The surface this binder covered runs across a C-terminal helix, a neighboring strand and several loops, offering a largely nonpolar patch with charged residues around its rim. It belongs to NrdI, the class Ib ribonucleoside-diphosphate reductase assembly flavoprotein of Treponema pectinovorum. All structures and all rises or falls in binding described here were computed, and none was checked by experiment.

Target sequence: MKIIYATAHGSTRKFLDKLAVTDALELKDGSEKVSEDFILFTPTTGNGLVPENVKTFLKDNHLHLKAVVGNCSSARHAKTFGFAADSISQEYKVPVLFKYEGEGSQSDVTIMKNLIAAW

Starting minibinder, 84 residues: MTAAERERELLRQLAEITRRLKRVFRAHRRVLERVLERERAGGGGASAEQPEAEERAFPASARRIRRLVRRMRRVVRQLDEAAQ

Backbone model:
Amino acid sequence: MKIIYATAHGSTRKFLDKLAVTDALELKDGSEKVSEDFILFTPTTGNGLVPENVKTFLKDNHLHLKAVVGNCSSARHAKTFGFAADSISQEYKVPVLFKYEGEGSQSDVTIMKNLIAAW
Amino acid sequence: MTAAERERELLRQLAEITRRLKRVFRAHRRVLERVLERERAGGGGASAEQPEAEERAFPASARRIRRLVRRMRRVVRQLDEAAQ
């Protein structure tokens, strides 16, 4: 399974480290191209919006998108929790597999490992 | 029920949830594979109509995944609490 991710403050990278994921692609400006199926990890911006680099990337690569995982850096914003993942799911008809906050709890790591193994 | 019996029951539930998720994920990937193949075959005009069956199948799959993940989260929390 290929993982592609965006991160605002490094939280997603730290979560992937806990998952022992070593070959994930970090999006920079979103001009990257991929030829294999992938799962996307994305934060939500402050107003519940999809990050610009993610929007740009998906315009050209969405046919390979299979599922999305949402990260929220602040749990205090329940109204917009994981909205970027929800927006992507609606637009591209892929499931949201999981939402987590911060760098991920031990429970989040256990859950995500099981989801990866089930994929 | 003893603590060891409770842990074994929780692990059995986790394995069952994982098996159900494997089936849902497999079905979901097959649908997306068909969509990708249609796009490569040149059916990808801006007005290309998506098959109605795929549209109906996706909301059900999404709901099923959400329910299974919610259940998995509860089981995992109980396992973590038992380990403390």
């Amino acid at each position: 399974m290929k993982i592609i991710y965006a991160t605002a403050h490094g939280s997603t990278r730290k979560f992937l480290d806990k998952l022992a994921v070593t070959d994930a692609l970090e999006l920079k400006d979103g001009s990257e191209k991929v030829s294999e199926d992938f799962i996307l990890f994305t934060p939500t911006t402050g107003n519940g919006l999809v990050p610009e680099n993610v929007k740009t990337f998906l315009k050209d690569n969405h046919l390979h998108l299979k599922a999305v995982v949402g990260n929220c850096s602040s749990a205090r914003h329940a109204k917009t929790f994981g909205f970027a993942a929800d927006s992507i799911s609606q637009e591209y008809k892929v499931p949201v597999l999981f939402k987590y906050e911060g760098e991920g709890s031990q429970s989040d790591v256990t859950i995500m490992k099981n989801l990866i193994a089930a994929w | 029920m003893t603590a060891a019996e409770r842990e074994r029951e929780l692990l059995r539930q986790l394995a069952e949830i994982t098996r159900r998720l494997k089936r849902v994920f497999r079905a979901h990937r097959r649908v997306l594979e068909r969509v990708l193949e249609r796009e490569r075959a040149g059916g990808g005009g801006a007005s290309a109509e998506q098959p109605e069956a795929e549209e109906r199948a996706f909301p059900a799959s999404a709901r099923r995944i959400r329910r299974l993940v919610r259940r998995m989260r509860r089981v995992v929390r109980q396992l973590d609490e038992a380990a403390q």

The binder's first helix lay along NrdI's Asn114, Ala118 and Trp119 and reached to Leu63. Its second ran from the target's Lys93–Pro95 loop past Phe98 to Ile111 and Ser107. Each round mutated the binder and compared it with the reference, the best design up to that point.

The first round, Ile65→Leu + Arg73→Leu, sent computed binding sharply down. Ile65 had rested against the target's Pro95 and Leu97. Arg73 had lain across NrdI's Phe98 and Ile111, hydrogen-bonded to the Lys99 backbone and formed a salt bridge with Asp108. Leucine can make neither polar link, but the variant could not be placed reliably, leaving the cause open.

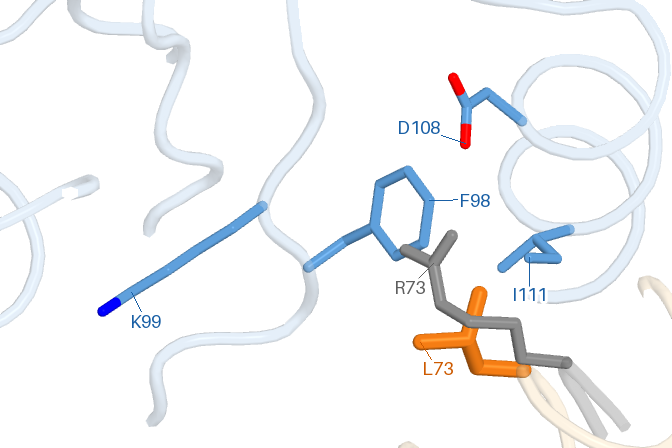
Arg73→Leu near the target's Phe98, Lys99, Asp108 and Ile111, with the old side chain gray, the new one orange and target residues blue. In every panel, a dashed line is a polar contact in that particular model; the text counts only contacts that most of the models share.

Lys22→Gln + Phe25→Gln was predicted to be very harmful. Lys22 had touched NrdI's Ala118, while Phe25 had sat among Leu97, Ala118 and Trp119. Neither glutamine held a contact, the binder shifted, and its His28, Arg29 and Leu32 lost their partners. A polar amide probably substitutes poorly for a ring on such a greasy patch.

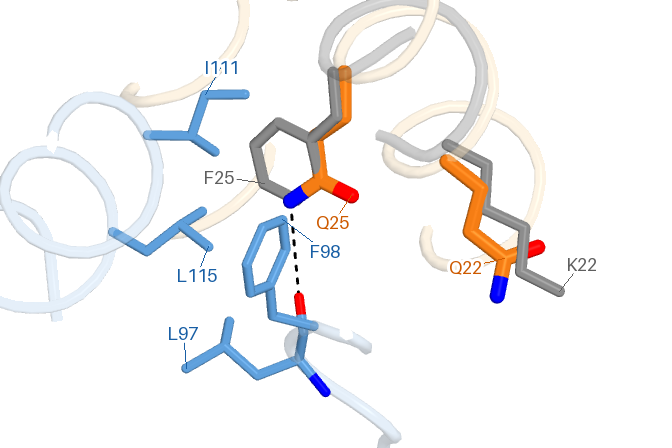
Lys22→Gln + Phe25→Gln near the target's Leu97, Phe98, Ile111 and Leu115, with the old binder overlaid on the new pose.

Next, Leu14→His + Lys22→Met underperformed badly in silico. The original residues had leaned on the target's Asn114 and Ala118, respectively. No dependable binding arrangement emerged, so contacts could not explain the drop.

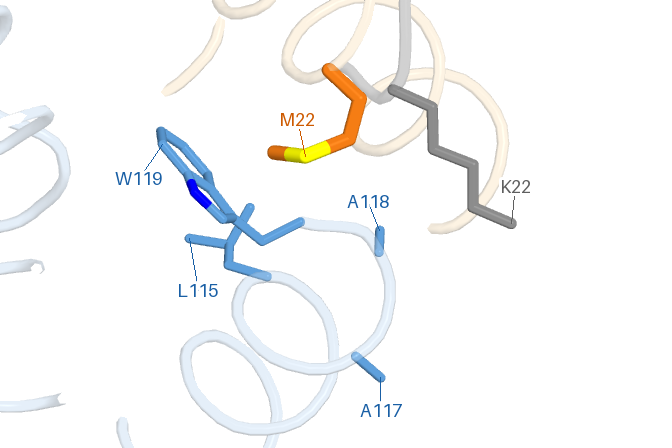
Lys22→Met beside the target's Leu115, Ala117, Ala118 and Trp119.

With Lys22→Trp + Leu36→Asn, computed binding stayed about level, and the reference was unchanged. The tryptophan reached beyond NrdI's Ala118 to Leu97, Leu115 and Trp119, and hydrogen-bonded to the Leu115 backbone. Asn36 still met the target's Leu63. However, the binder's Phe25 moved off Leu97 and Ala118 toward Lys66 and Ala67, so the new ring may simply have taken over ground already covered.

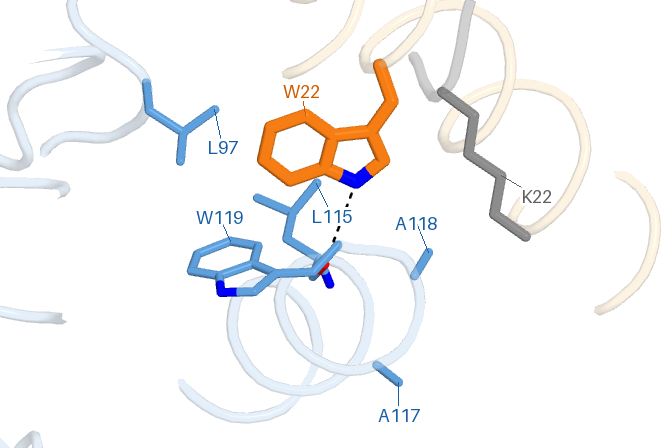
Lys22→Trp with the target's Leu97, Leu115, Ala117, Ala118 and Trp119.

Phe25→Met + Phe58→Lys was computed to be strongly unfavorable. Methionine kept the partners of Phe25, but Lys58 gave up the target's Val94 and Pro95, retaining only Lys93. Less nonpolar coverage and a positive charge beside another lysine could both have hurt, as could methionine's flexibility.

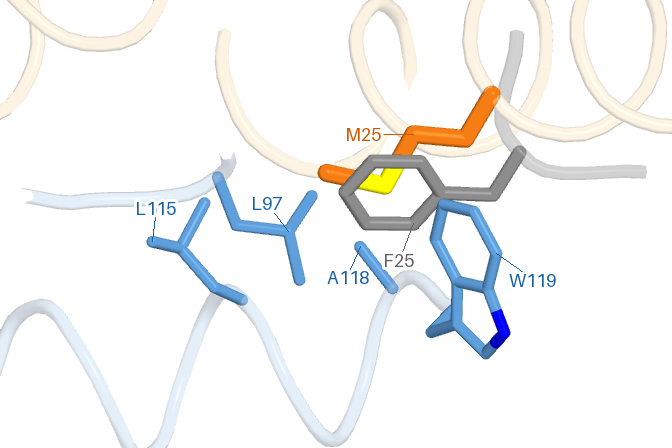
Phe25→Met among the target's Leu97, Leu115, Ala118 and Trp119.

In round six, Lys22→Arg + Pro51→Ile raised computed binding and became the reference. Arginine touched NrdI's Ala118 just as lysine had, and position 51 had no lasting target contact before or after, so the contacts did not account for the gain. Removing a proline might have steadied the second helix, but the mutations were not tested separately.

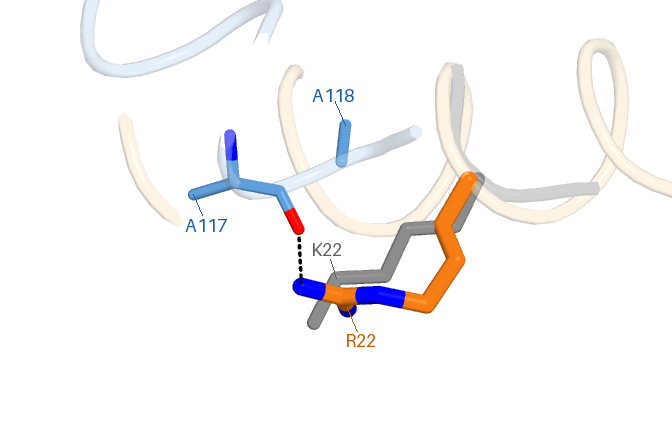
Lys22→Arg next to the target's Ala117 and Ala118.

Phe25→Leu + Leu32→Phe underperformed this new reference in silico. The smaller Leu25 kept NrdI's Leu97 and Trp119 but lost Leu115 and Ala118, and position 32 switched from the target's Lys66 to Lys93. The binder's Arg29 also left Trp119. Leucine may have been too small to span the patch.

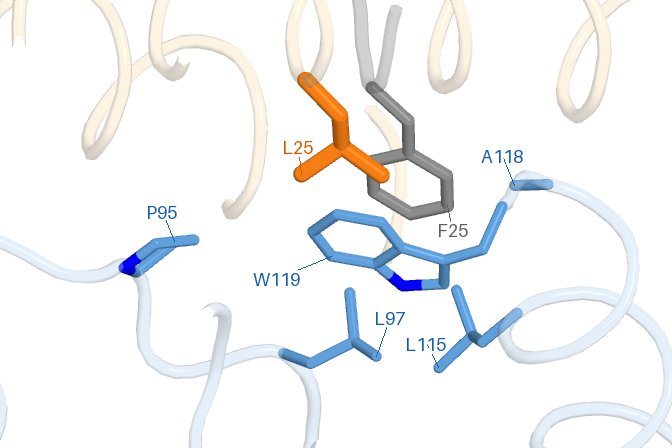
Phe25→Leu with the target's Pro95, Leu97, Leu115, Ala118 and Trp119.

Computed binding fell with His28→Trp + Ile65→Val. His28 had touched the target's Pro95 and hydrogen-bonded to the Lys66 backbone. Tryptophan bonded to the Lys93 backbone instead and spread along Lys93, Val94 and Pro95. Meanwhile, the shorter Val65 lost NrdI's Pro95 and Leu97 and only grazed Val96, perhaps costing more than the larger ring supplied.

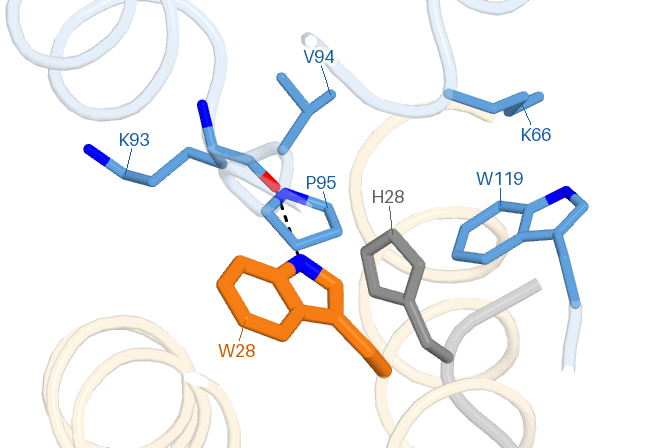
His28→Trp near the target's Lys66, Lys93, Val94, Pro95 and Trp119.

Thr18→Val + Phe58→Asp was predicted to be severely harmful. In the reference, Thr18 hydrogen-bonded to NrdI's Asn114 and touched Ala118, while Phe58 covered Lys93 and Val94. The pair removed a hydroxyl and put a charge in place of a nonpolar ring, and no trustworthy complex resulted.

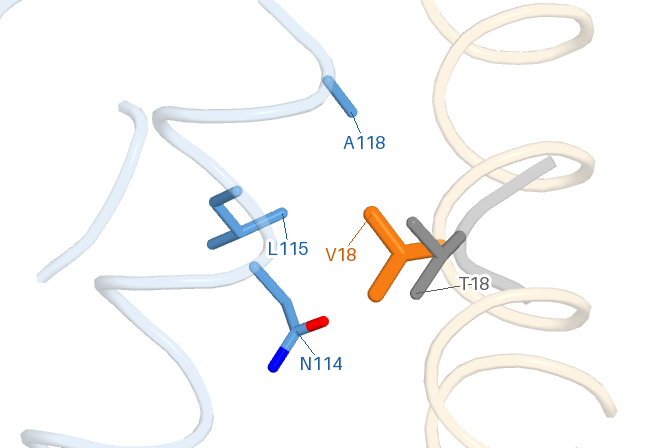
Thr18→Val near the target's Asn114, Leu115 and Ala118.

Thr18→Val + Phe58→Leu outperformed the reference in silico and was carried forward. Val18 traded the hydrogen bond for nonpolar contact with the target's Asn114 and kept Ala118, while Leu58 touched only Lys93. The binder's Ala62 gained NrdI's Pro95, and its His28 moved its backbone hydrogen bond from Lys66 to Lys93. This variant differed from the previous one only at position 58, so leucine was clearly preferred to aspartate there, plausibly because it suits the hydrocarbon stem of Lys93. How the gain divided between Val18 and Leu58 remained unknown.

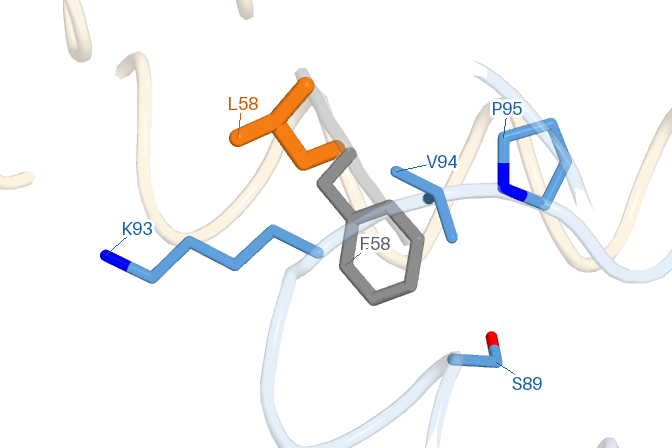
Phe58→Leu beside the target's Ser89, Lys93, Val94 and Pro95.

Glu33→Leu + Arg73→Gln was predicted to be harmless but brought no gain, and was not kept. Leu33 removed a negative charge near NrdI's Asp37 without forming a contact. Gln73 stayed against the target's Phe98 and Ile111 but lost the Lys99 hydrogen bond and the Asp108 salt bridge. Either relieved repulsion offset those losses, or neither mattered much.

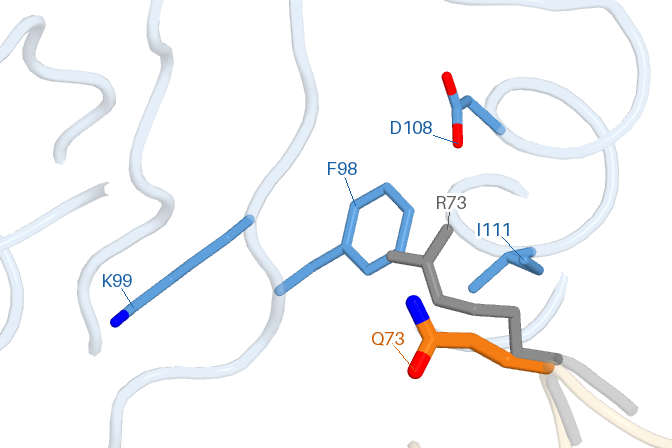
Arg73→Gln with the target's Phe98, Lys99, Asp108 and Ile111.

Round twelve, Leu32→Ile + Asp80→Glu, was computed to be unfavorable. Position 32 only brushed the target's loops with either residue. The longer Glu80 kept the hydrogen bond to NrdI's Ser107 and added one to its backbone. Elsewhere, the binder's His28 and Arg73 lost their hydrogen bonds to the target backbone and Ala62 left Pro95, suggesting a local gain at the expense of the overall fit.

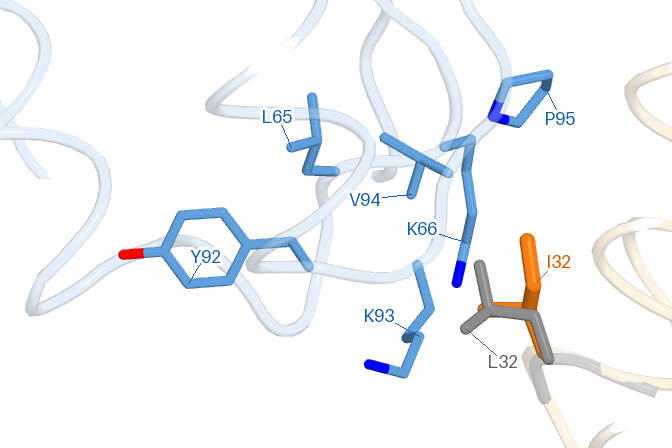
Leu32→Ile near the target's Leu65, Lys66, Tyr92, Lys93, Val94 and Pro95.

Val18→Gln + His28→Tyr lowered computed binding. Gln18 hydrogen-bonded to the backbone of NrdI's Asn114 but surrendered valine's snug contact with Asn114 and Ala118. Tyr28 kept the target's Pro95, added Trp119 and bonded to the Lys66 backbone in place of Lys93. The binder's Leu14 and Leu58 came away too, so the larger residues may have disturbed its seating.

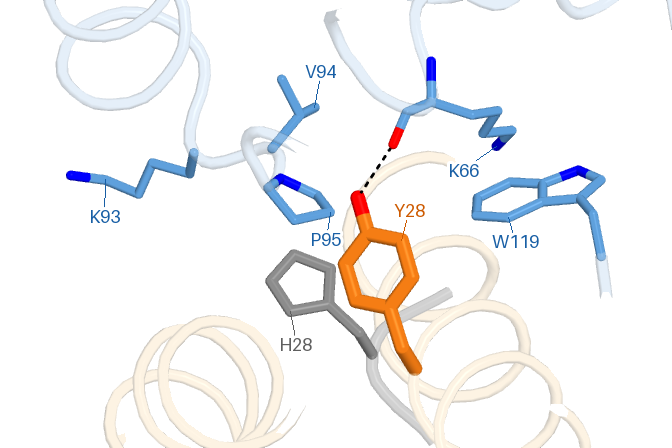
His28→Tyr with the target's Lys66, Lys93, Val94, Pro95 and Trp119.

Arg22→Gln + Val76→Leu fell far short of the reference in silico. Arg22 had touched NrdI's Ala118, and Val76 had nestled among Ser107, Thr110 and Ile111. Leucine might have crowded that spot, although the variant's placement was too uncertain to show it.

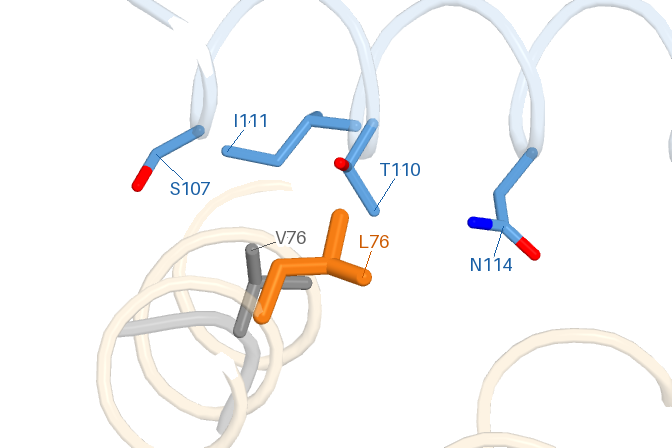
Val76→Leu near the target's Ser107, Thr110, Ile111 and Asn114, with the variant overlaid on the earlier design's pose.

After His28→Gln + Arg29→Phe, computed binding dropped steeply. Gln28 kept neither the hydrogen bond to the target's Lys93 backbone nor the contact with Pro95, and Phe29 failed to replace arginine against Trp119. Losing these neighboring supports together probably loosened the first helix.

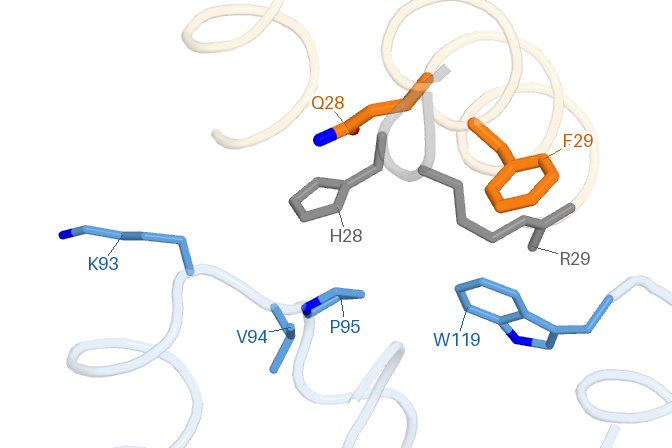
His28→Gln + Arg29→Phe near the target's Lys93, Val94, Pro95 and Trp119.

Leu14→Ser + Phe25→Tyr was predicted to be harmful. The small serine lost leucine's contact with NrdI's Asn114, while tyrosine retained Leu97, Ala118 and Trp119. Position 14 showed the visible loss, but a hydroxyl on the nonpolar patch could also have carried a cost.

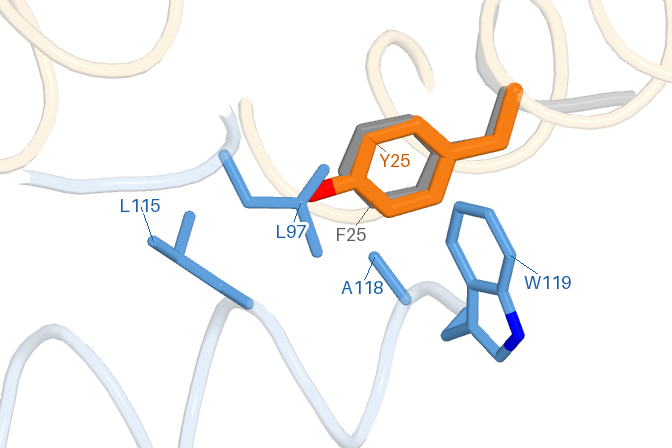
Phe25→Tyr among the target's Leu97, Leu115, Ala118 and Trp119.

Phe25→Trp + Leu58→Pro proved highly unfavorable in the computation. Tryptophan kept the partners of Phe25 and added the target's Ala67, whereas Pro58 lost Lys93. Proline lacks the backbone NH that a helix needs, making it the likelier culprit, though tryptophan was not tested alone.

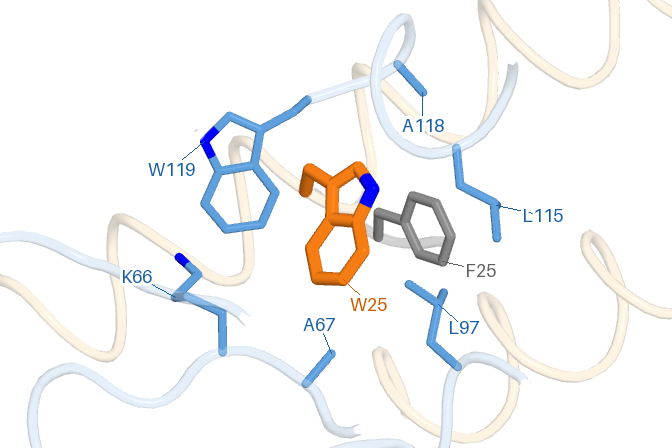
Phe25→Trp with the target's Lys66, Ala67, Leu97, Leu115, Ala118 and Trp119.

Arg22→Gln + Arg40→Glu left computed binding essentially unchanged and was not adopted. Gln22 still touched NrdI's Ala118, and Glu40 still met Leu63, suggesting that neither contact needed a positive charge. Since Gln22 was tolerated here, its earlier partners, Phe25→Gln and Val76→Leu, were the more probable causes of those large drops.

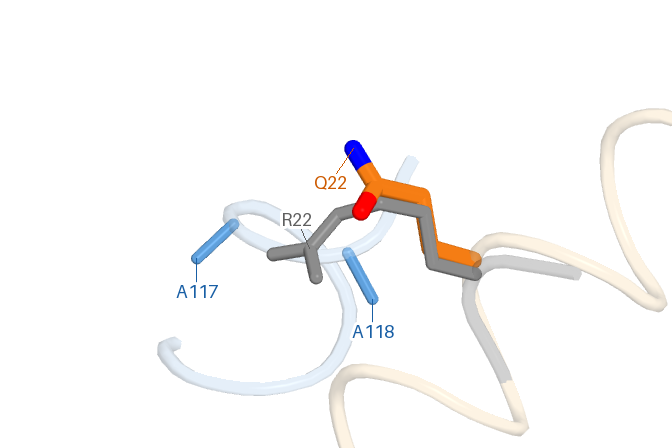
Arg22→Gln next to the target's Ala117 and Ala118.

The best design overall came from round ten and carried Thr18→Val + Lys22→Arg + Pro51→Ile + Phe58→Leu. It far outperformed the starting binder in silico, with a confidently modelled interface.

Final sequence: MTAAERERELLRQLAEIVRRLRRVFRAHRRVLERVLERERAGGGGASAEQIEAEERALPASARRIRRLVRRMRRVVRQLDEAAQ

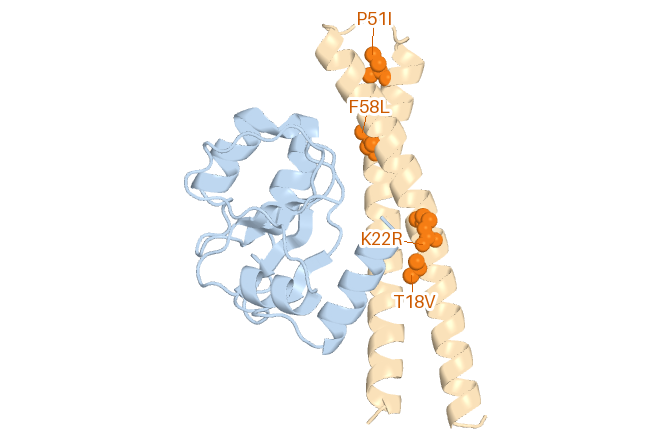
The whole final complex, with the target pale blue, the binder pale orange and side chains that differ from the start as orange spheres.

Bearing in mind that mutations came in pairs, the predictions favored a nonpolar core: the binder's Phe25 over NrdI's Leu97, Ala118 and Trp119, flanked by Leu14 and a compact Val18 along the target's final helix. Every variant that replaced Phe25 did worse. At the target's Lys93–Pro95 loop, they favored His28 bonding to the backbone, Ile65 against Pro95 and a nonpolar residue such as leucine at 58, with Arg29 nearby against Trp119. Around NrdI's Ser107 and Ile111, the best design kept Met72, Arg73, a small Val76 and Asp80.

Binder positions 22, 33, 36 and 40 looked more forgiving, and glutamine could stand in at 73 when paired with Leu33. The predictions argued against charge or proline at 58, glutamine at 25, extra bulk at 76, and enlarging a side chain for new contacts at the expense of those its neighbors already made.